Q: Which surface of the target does this binder cover?

A: The target is KstR2, an HTH-type transcriptional repressor from Eubacteriales. The 90-residue minibinder lays two helices and their connecting loop across a mostly helical surface that mixes hydrophobic and polar side chains. Every structure here, and every gain, loss or tie, is computed rather than measured.

Q: Here is the target: MEPGDMLVESRMERKKRETRQKIIKVAMDLFQKQGFYDTTMEQIAEVADIARKTLYNHFPVKEAIVDEYVRGVSKEFAQEIIDSVKNLPDTKARLLAALDKAYAWVEINPEITGICLGYRFKNMCHGSAYNEGETGTQRIMAEIIRYGQETGEIRRDISIKLLVLQLDILRGTVVMDWLGDKSKYKLRKEIAKIVDLFIYGAVDRQESQAKAGGAITEE

And here is the starting binder, our first parent sequence: SDEEAAEDDRKWRRFKKWFEDLLRDLKEALEEIVDILENGGGNGPFDDFTPDEKRLAIVLFKAQYKAFRNYFEKQMKKQKRKREERKRRH

Modelled complex:
């Protein structure tokens, strides 16, 4: 296989991707105009000018369309976000900056965020979790935490997978609470608190003690 | 109008079914996740977790489920109020 051929999609792959992109565009526009709950798969198929069978072959439910849209957004910007934070001074600063960008998006897309999170919870054990289940935000967090382990900032006795899962669940819970009562919470402040608590529990105990060694007073 | 009332009834039936299915699916998903964490021993998504990590994960997933349930129950109440307001208008 030649390098140039590796970059070129097959005709079948291109057609599948183009059909999925058309479905997503039509569905998201309908969700904006009339709301997620009021839009049916039948309406989406009609507006996209495709057979209902074709639509269901690509997306078994409306929520799957939302999930694919959100995955596309986060994957598009994941590497840019990773690169933009790599020069910040520590793992906490990197996580805060990266998640701040993600939650700006969440603040202006609350309904589809809630739907997407619910769908992902329902499908946590069935999808391609080991192969393609990682979201752009999960990838960002994993890269930042992995680098923190390499520098000695983040403990190595807990797997990256569990550290990412813990942070993912905690931030998802905060988002869902915020969606339930947006006037009660400042989303980005609550996310910052979760990151701070996560870092406090995730720091390497030897590294943390060494850095604080000259000023420690025991109680 | 009769057309508006008929469309409102169709929207409500679709929403109600979607909501009931969602709540059932969320609970079944939690039950499956907990079963895998407690009894899984093969090539599952959590095979590399220690027993303590599995116990923590169960606590975290239960908390997340409760947050999802609370949010979606609130959305159901909101849609129900909107429907009741539309019916009074008629």
């Amino acid at each position: 296989m030649e390098p140039g051929d590796m970059l070129v999609e097959s005709r079948m792959e291109r057609k599948k991707r183009e059909t999925r992109q058309k479905i997503i565009k039509v569905a998201m526009d309908l969700f904006q105009k009339q709301g997620f709950y009021d839009t049916t798969m039948e309406q989406i198929a009609e507006v996209a000018d495709i057979a209902r069978k074709t639509l269901y072959n690509h997306f078994p439910v409306k929520e799957a369309i939302v999930d694919e849209y959100v995955r596309g957004v986060s994957k598009e910007f994941a590497q840019e976000i990773i690169d933009s934070v790599k020069n910040l001074p520590d793992t906490k600063a990197r996580l805060l900056a990266a998640l701040d960008k993600a939650y700006a998006w969440v603040e202006i897309n609350p309904e589809i965020t809630g739907i997407c999170l619910g769908y992902r919870f329902k499908n946590m054990c069935h999808g391609s979790a080991y192969n393609e289940g990682e979201t752009g935000t999960q990838r960002i967090m994993a890269e930042i935490i992995r680098y923190g382990q390499e520098t000695g900032e983040i403990r190595r006795d807990i797997s990256i997978k569990l550290l990412v899962l813990q942070l993912d669940i905690l931030r998802g819970t905060v988002v869902m609470d915020w969606l339930g009562d947006k006037s009660k919470y400042k989303l980005r402040k609550e996310i910052a608190k979760i990151v701070d608590l996560f870092i406090y529990g995730a720091v390497d105990r030897q590294e943390s003690q060494a850095k604080a060694g000259g000023a420690i007073t025991e109680e | 109008s009769d057309e508006e009332a008929a469309e409102d009834d169709r929207k409500w039936r679709r929403f109600k079914k979607w909501f009931e299915d969602l709540l059932r699916d969320l609970k079944e998903a939690l039950e499956e996740i907990v079963d895998i964490l407690e009894n899984g021993g093969g090539n599952g998504p959590f095979d590399d977790f220690t027993p303590d990590e599995k116990r923590l994960a169960i606590v975290l997933f239960k908390a997340q489920y409760k947050a999802f349930r609370n949010y979606f129950e609130k959305q159901m109440k909101k849609q129900k109020r909107k429907r009741e307001e539309r019916k009074r208008r008629h």

What is your verdict on R14N: a help, a hindrance, or neither for binding?

A: Neither, the predictions say. R14, on the binder's first helix, only grazes target D38 and T40, so there is probably little to lose when asparagine makes no lasting contact.

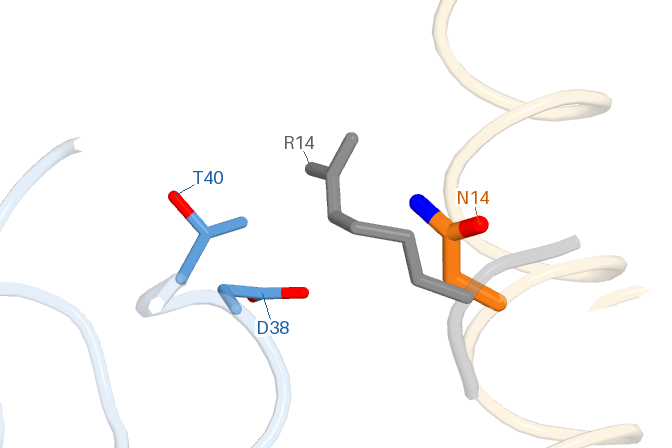
R14N beside target D38 and T40, with the old side chain gray, the new one orange and target residues blue. Throughout, dashed lines are the polar contacts of just the one model drawn; the discussion ignores those that don't recur across predictions.

Q: Characterise the effect of L22F/D25R.

A: Unfavourable: predicted binding suffers. Both first-helix residues rest against target K122. Phenylalanine extends to target E63 and G118, but arginine gives up the aspartate's salt bridge and puts a positive charge near the lysine. That reversal is a plausible cause, though neither mutation appears alone.

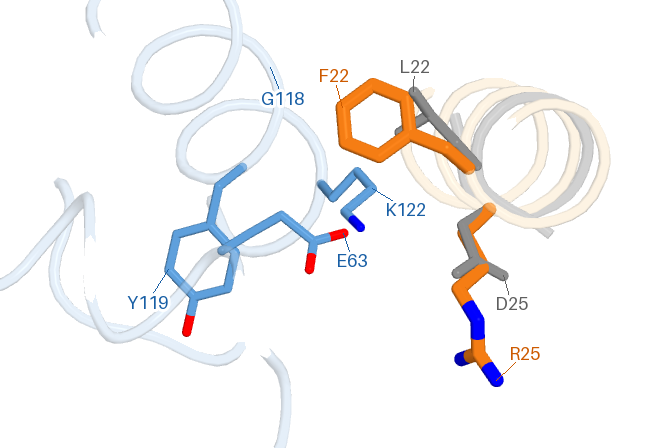
L22F/D25R with target E63, G118, Y119 and K122.

Q: Can A67L be regarded as beneficial?

A: No, it is predicted to be inconsequential. On the second helix, leucine meets target T173 just as alanine does, so the extra bulk finds no new partner.

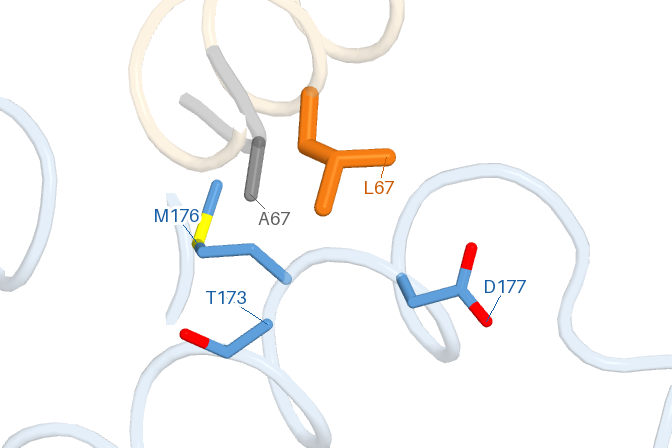
A67L with target T173, M176 and D177.

Q: Is F46V/Q64F a help, a hindrance, or neither?

A: A predicted hindrance. In the loop, valine loses light contacts with target C125, K161 and L165. On the second helix, F64 keeps target F121 and I169 and adds G172 and T173, but several first-helix contacts disappear. The blame cannot be divided between the mutations.

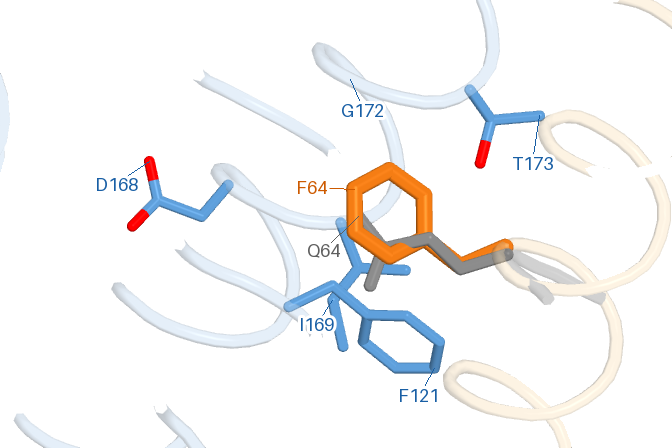
Q64F with target F121, I169, G172 and T173.

Q: How would you characterise F68L?

A: Strongly favourable: modelled binding improves greatly, and this mutant becomes the parent sequence. The second-helix phenylalanine lies against target L117, G118, F121 and M176, and leucine keeps all but the glycine. Binder W18, F46 and A67 gain contacts with target I115, L165 and M176 respectively, while a few others lapse. Perhaps the smaller hydrophobic side chain lets the whole binder settle better.

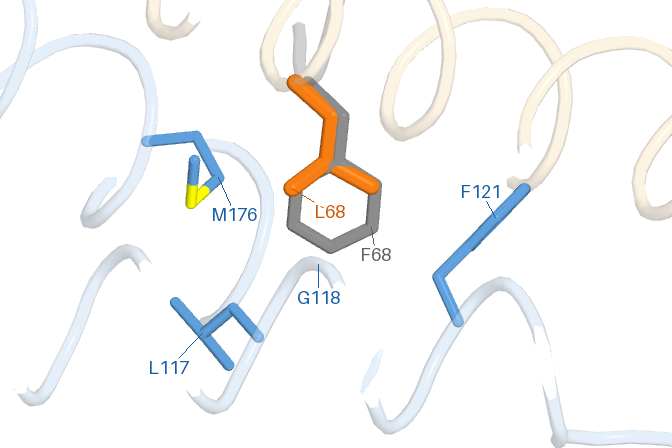
F68L with target L117, G118, F121 and M176.

Q: Is L60Q beneficial for engaging the target?

A: Yes, it is predicted to be, and it joins F68L in the parent sequence. Glutamine retains this second-helix position's contact with target I169, adds L170 and hydrogen-bonds to T173, which leucine cannot do. Binder E53 also gains a hydrogen bond to target Q166. An amide seems to suit a patch where a hydroxyl borders hydrophobic residues.

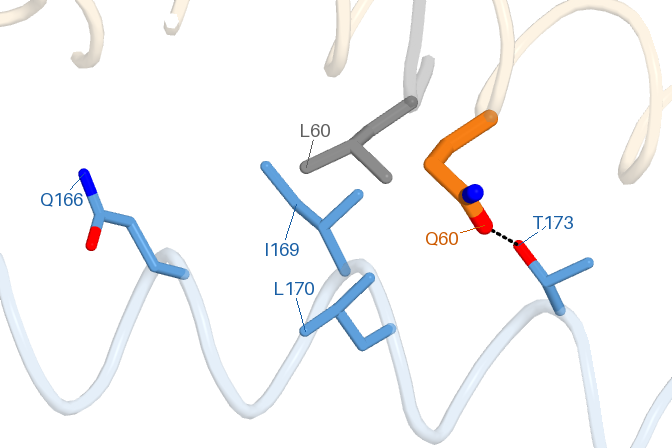
L60Q with target Q166, I169, L170 and T173.

Q: Your verdict on Y71S?

A: A major hindrance to predicted binding. The second-helix tyrosine leans on target G114 and L179. Serine instead hydrogen-bonds to target D177, with the binder in a different pose, suggesting that the large ring helps hold the original arrangement.

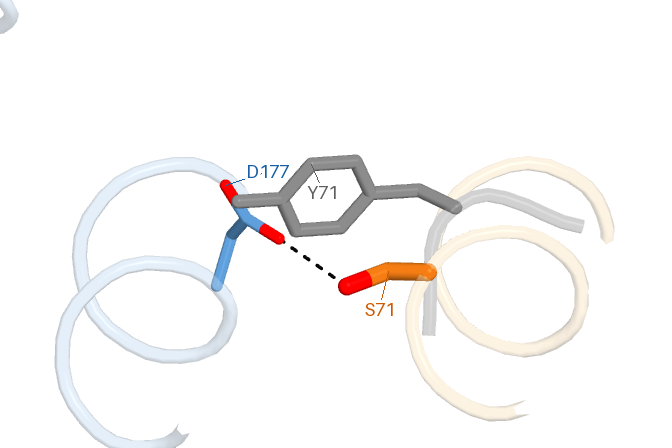
Y71S with target D177, the old binder laid onto the new pose.

Q: Characterise the effect of Q60N.

A: Neutral: computed binding is essentially unaltered, so Q60 stays. The shorter amide loses target L170 but still touches I169 and hydrogen-bonds to T173. That bond may matter more than the extra reach.

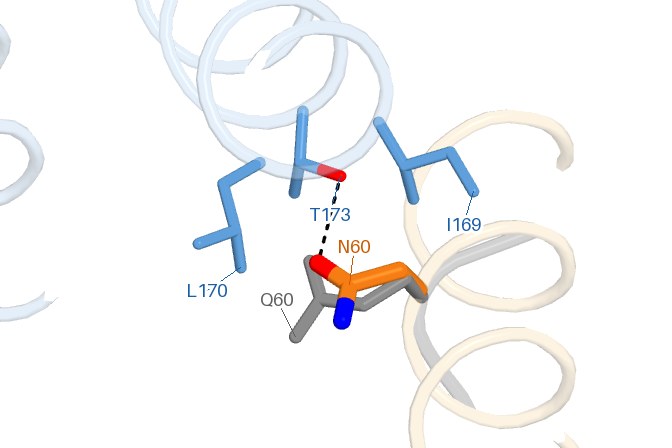
Q60N with target I169, L170 and T173.

Q: Can F72T be counted as beneficial?

A: No, it is highly detrimental in the predictions. The second-helix phenylalanine covers target G118, whereas threonine finds no stable partner. Binder L68 also loses target L117, and binder Q75 loses target Y37. Glycine leaves room on a helix surface that a short side chain probably cannot fill.

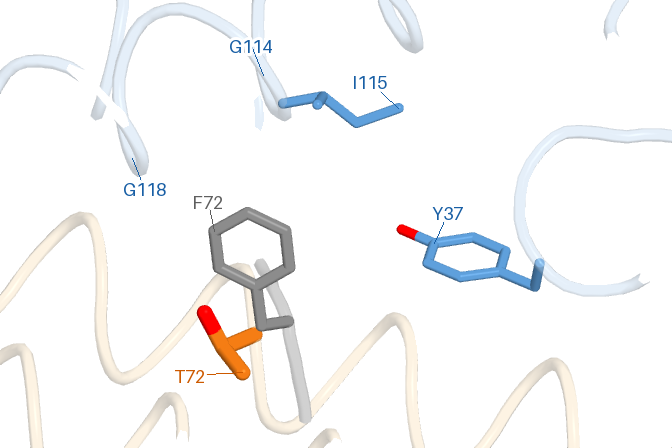
F72T with target Y37, G114, I115 and G118.

Q: Does F46K/Y71T help, hinder, or do neither?

A: It is predicted to hinder severely. In the parent sequence, F46 meets target L165, and Y71 meets target G114 and L179. The mutant cannot be placed reliably, so its contacts are unknown. Losing the tyrosine may be enough, judging by Y71S, but the lysine could contribute.

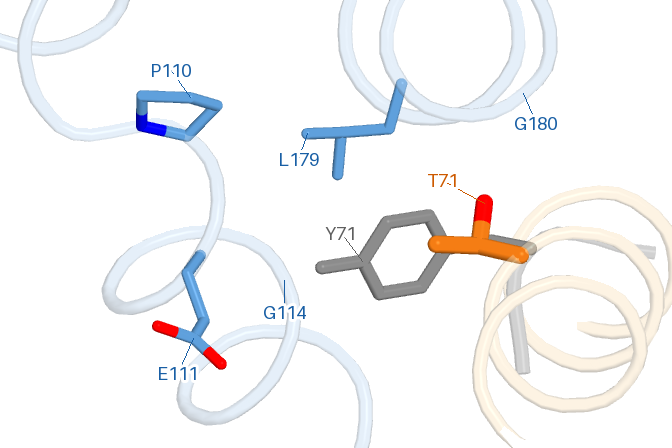
Y71T with target G114, L179 and G180, the mutant laid onto the earlier design's pose.

Q: What is the effect of L30F?

A: Neutral: expected binding hardly moves. Either side chain at this first-helix position touches target F121, and a ring brings no evident advantage despite some added contacts elsewhere.

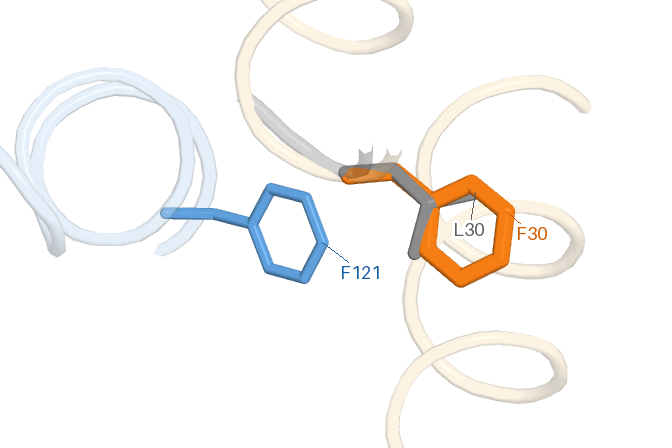
L30F with target F121.

Q: Would you regard P45I/Q64S as beneficial?

A: No, it is computed to be detrimental. The loop proline only brushes target L165, and isoleucine has no settled contact. Serine keeps target F121 and a hydrogen bond to T173, but loses glutamine's contacts with G172 and M176 and its bond to the I169 backbone. Binder Q60 also loses its hydrogen bond. Shortening residue 64 is a likely, though unisolated, cause.

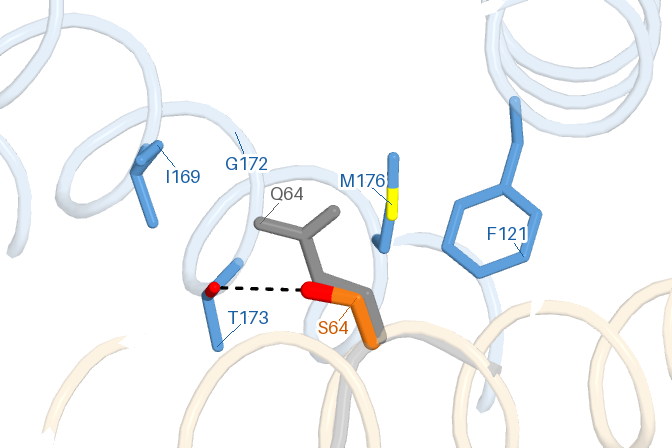
Q64S with target F121, I169, G172, T173 and M176.

Q: What is the verdict on E32A/F61L?

A: A hindrance, as modelled. On the first helix, alanine scarcely reaches target C125, which glutamate lies against. On the second, leucine keeps target M124 but loses I169. The salt bridge from binder D25 to target K122 also goes. Either reduction in size could loosen the fit.

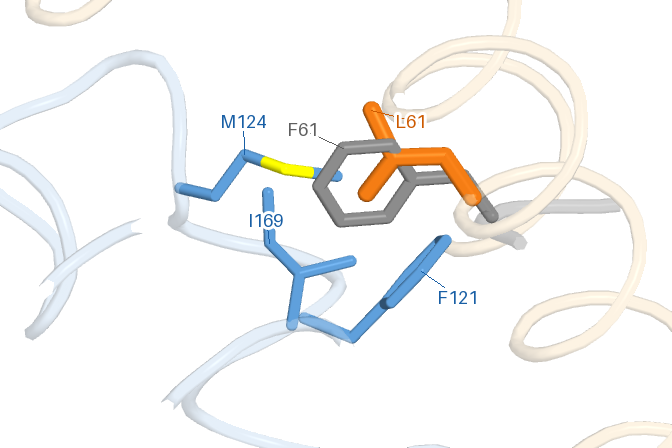
F61L with target F121, M124 and I169.

Q: Characterise K11R.

A: Neutral: predicted binding is much the same. Both side chains are positive, and both only skim target D38 from the first helix.

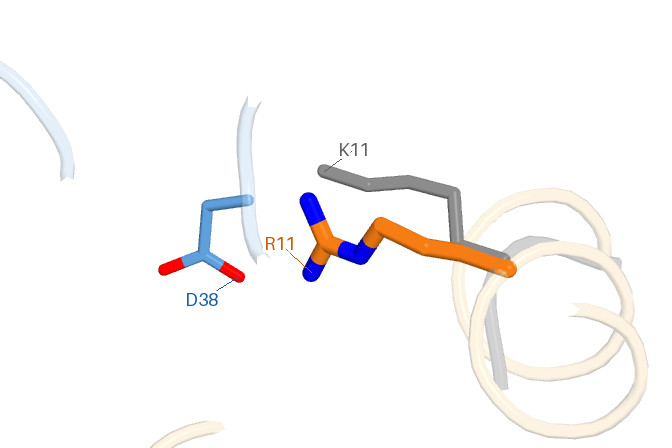
K11R with target D38.

Q: Can F15I/P45M be regarded as beneficial?

A: Yes, predicted binding improves, and both mutations enter the parent sequence. Isoleucine preserves the first-helix contact with target Y37, which binder F19 now joins. In the loop, methionine trades proline's faint touch on target L165 for contact with M124. Either hydrophobic addition could explain the gain, which comes despite lost contacts at binder A67 and Q75.

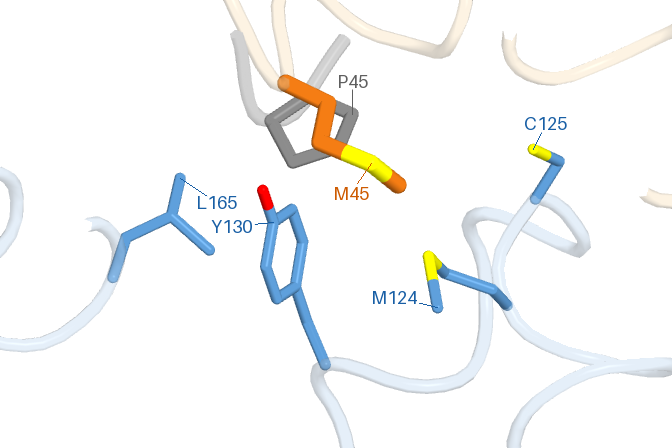
P45M with target M124, C125, Y130 and L165.

Q: Is M45Q/Q64Y a help or a hindrance?

A: Neither, really, by prediction. Q45 has only a light touch on target M124 and C125. Y64 covers much the same patch as glutamine without its hydrogen bonds, and those from binder E53 and Q60 vanish too. New contacts from binder L26 to target K122 and binder Y71 to target M176 may compensate.

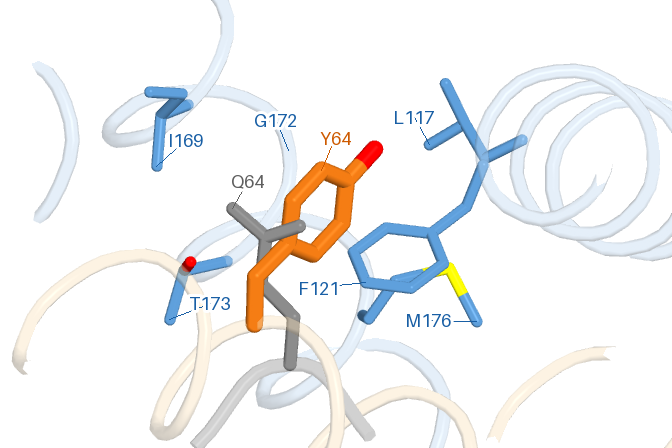
Q64Y with target F121, I169, G172, T173 and M176.

Q: How does L68E affect binding?

A: Very unfavourably: modelled binding falls sharply. Leucine nestles among target L117, G118, F121 and M176, while glutamate lies against T173 and M176, near the like charge of D177. The pose shifts and several first-helix contacts are lost. Both repulsion and the cost of burying a charge probably count against it.

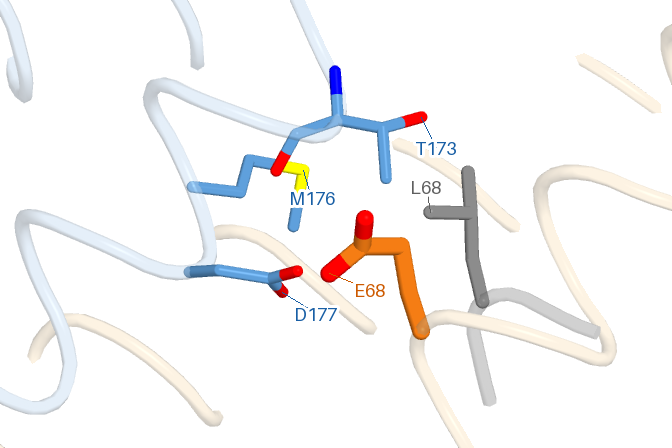
L68E with target T173, M176 and D177, the old binder laid onto the new pose.

Q: Is I15L/D48L beneficial?

A: No, it is inconsequential for computed binding. L15 meets target Y37 as isoleucine does, while in the loop L48 touches target L162 more lightly than aspartate. Binder R14 exchanges target T40 for a salt bridge with E42, to no net benefit.

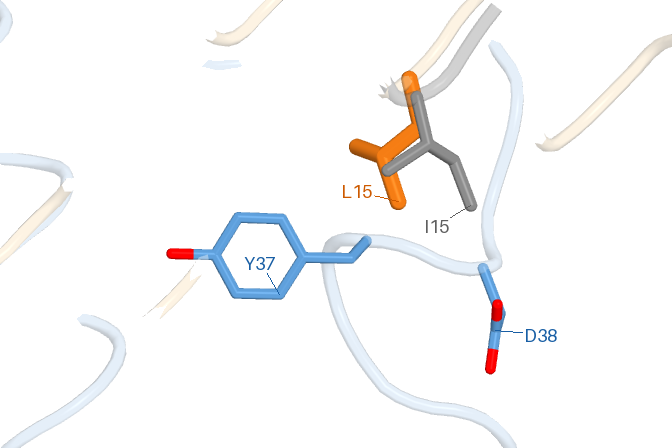
I15L with target Y37 and D38.

Q: Which design comes out best overall?

A: The one carrying F15I/P45M/L60Q/F68L, which has a confidently modelled interface and is predicted to bind far better than the start. Its sequence is: SDEEAAEDDRKWRRIKKWFEDLLRDLKEALEEIVDILENGGGNGMFDDFTPDEKRLAIVQFKAQYKALRNYFEKQMKKQKRKREERKRRH

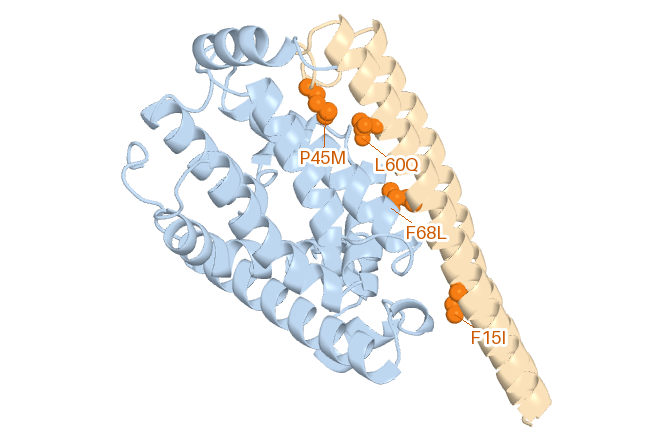
The final complex, target pale blue and binder pale orange, with side chains that differ from the start as orange spheres.

Q: So what does this target want from a binder?

A: The predictions favour a hydrophobic core on the binder's second helix: leucine at 68, in preference to phenylalanine, against target L117, F121 and M176, and rings at 71 and 72 over target G114 and G118. Beside these, they favour an amide at 60 that hydrogen-bonds to target T173. Glutamine suits 64, although tyrosine is tolerated in one double mutant.

The support around that core is less certain, since it rests on paired mutations: an aliphatic residue at 15 against target Y37, aspartate at 25 opposite target K122, and methionine at 45 and phenylalanine at 61 by target M124. The swaps at binder 11, 14, 30 and 67 make little difference. Above all, the predictions argue against a negative charge at 68 and small polar side chains at 71 or 72.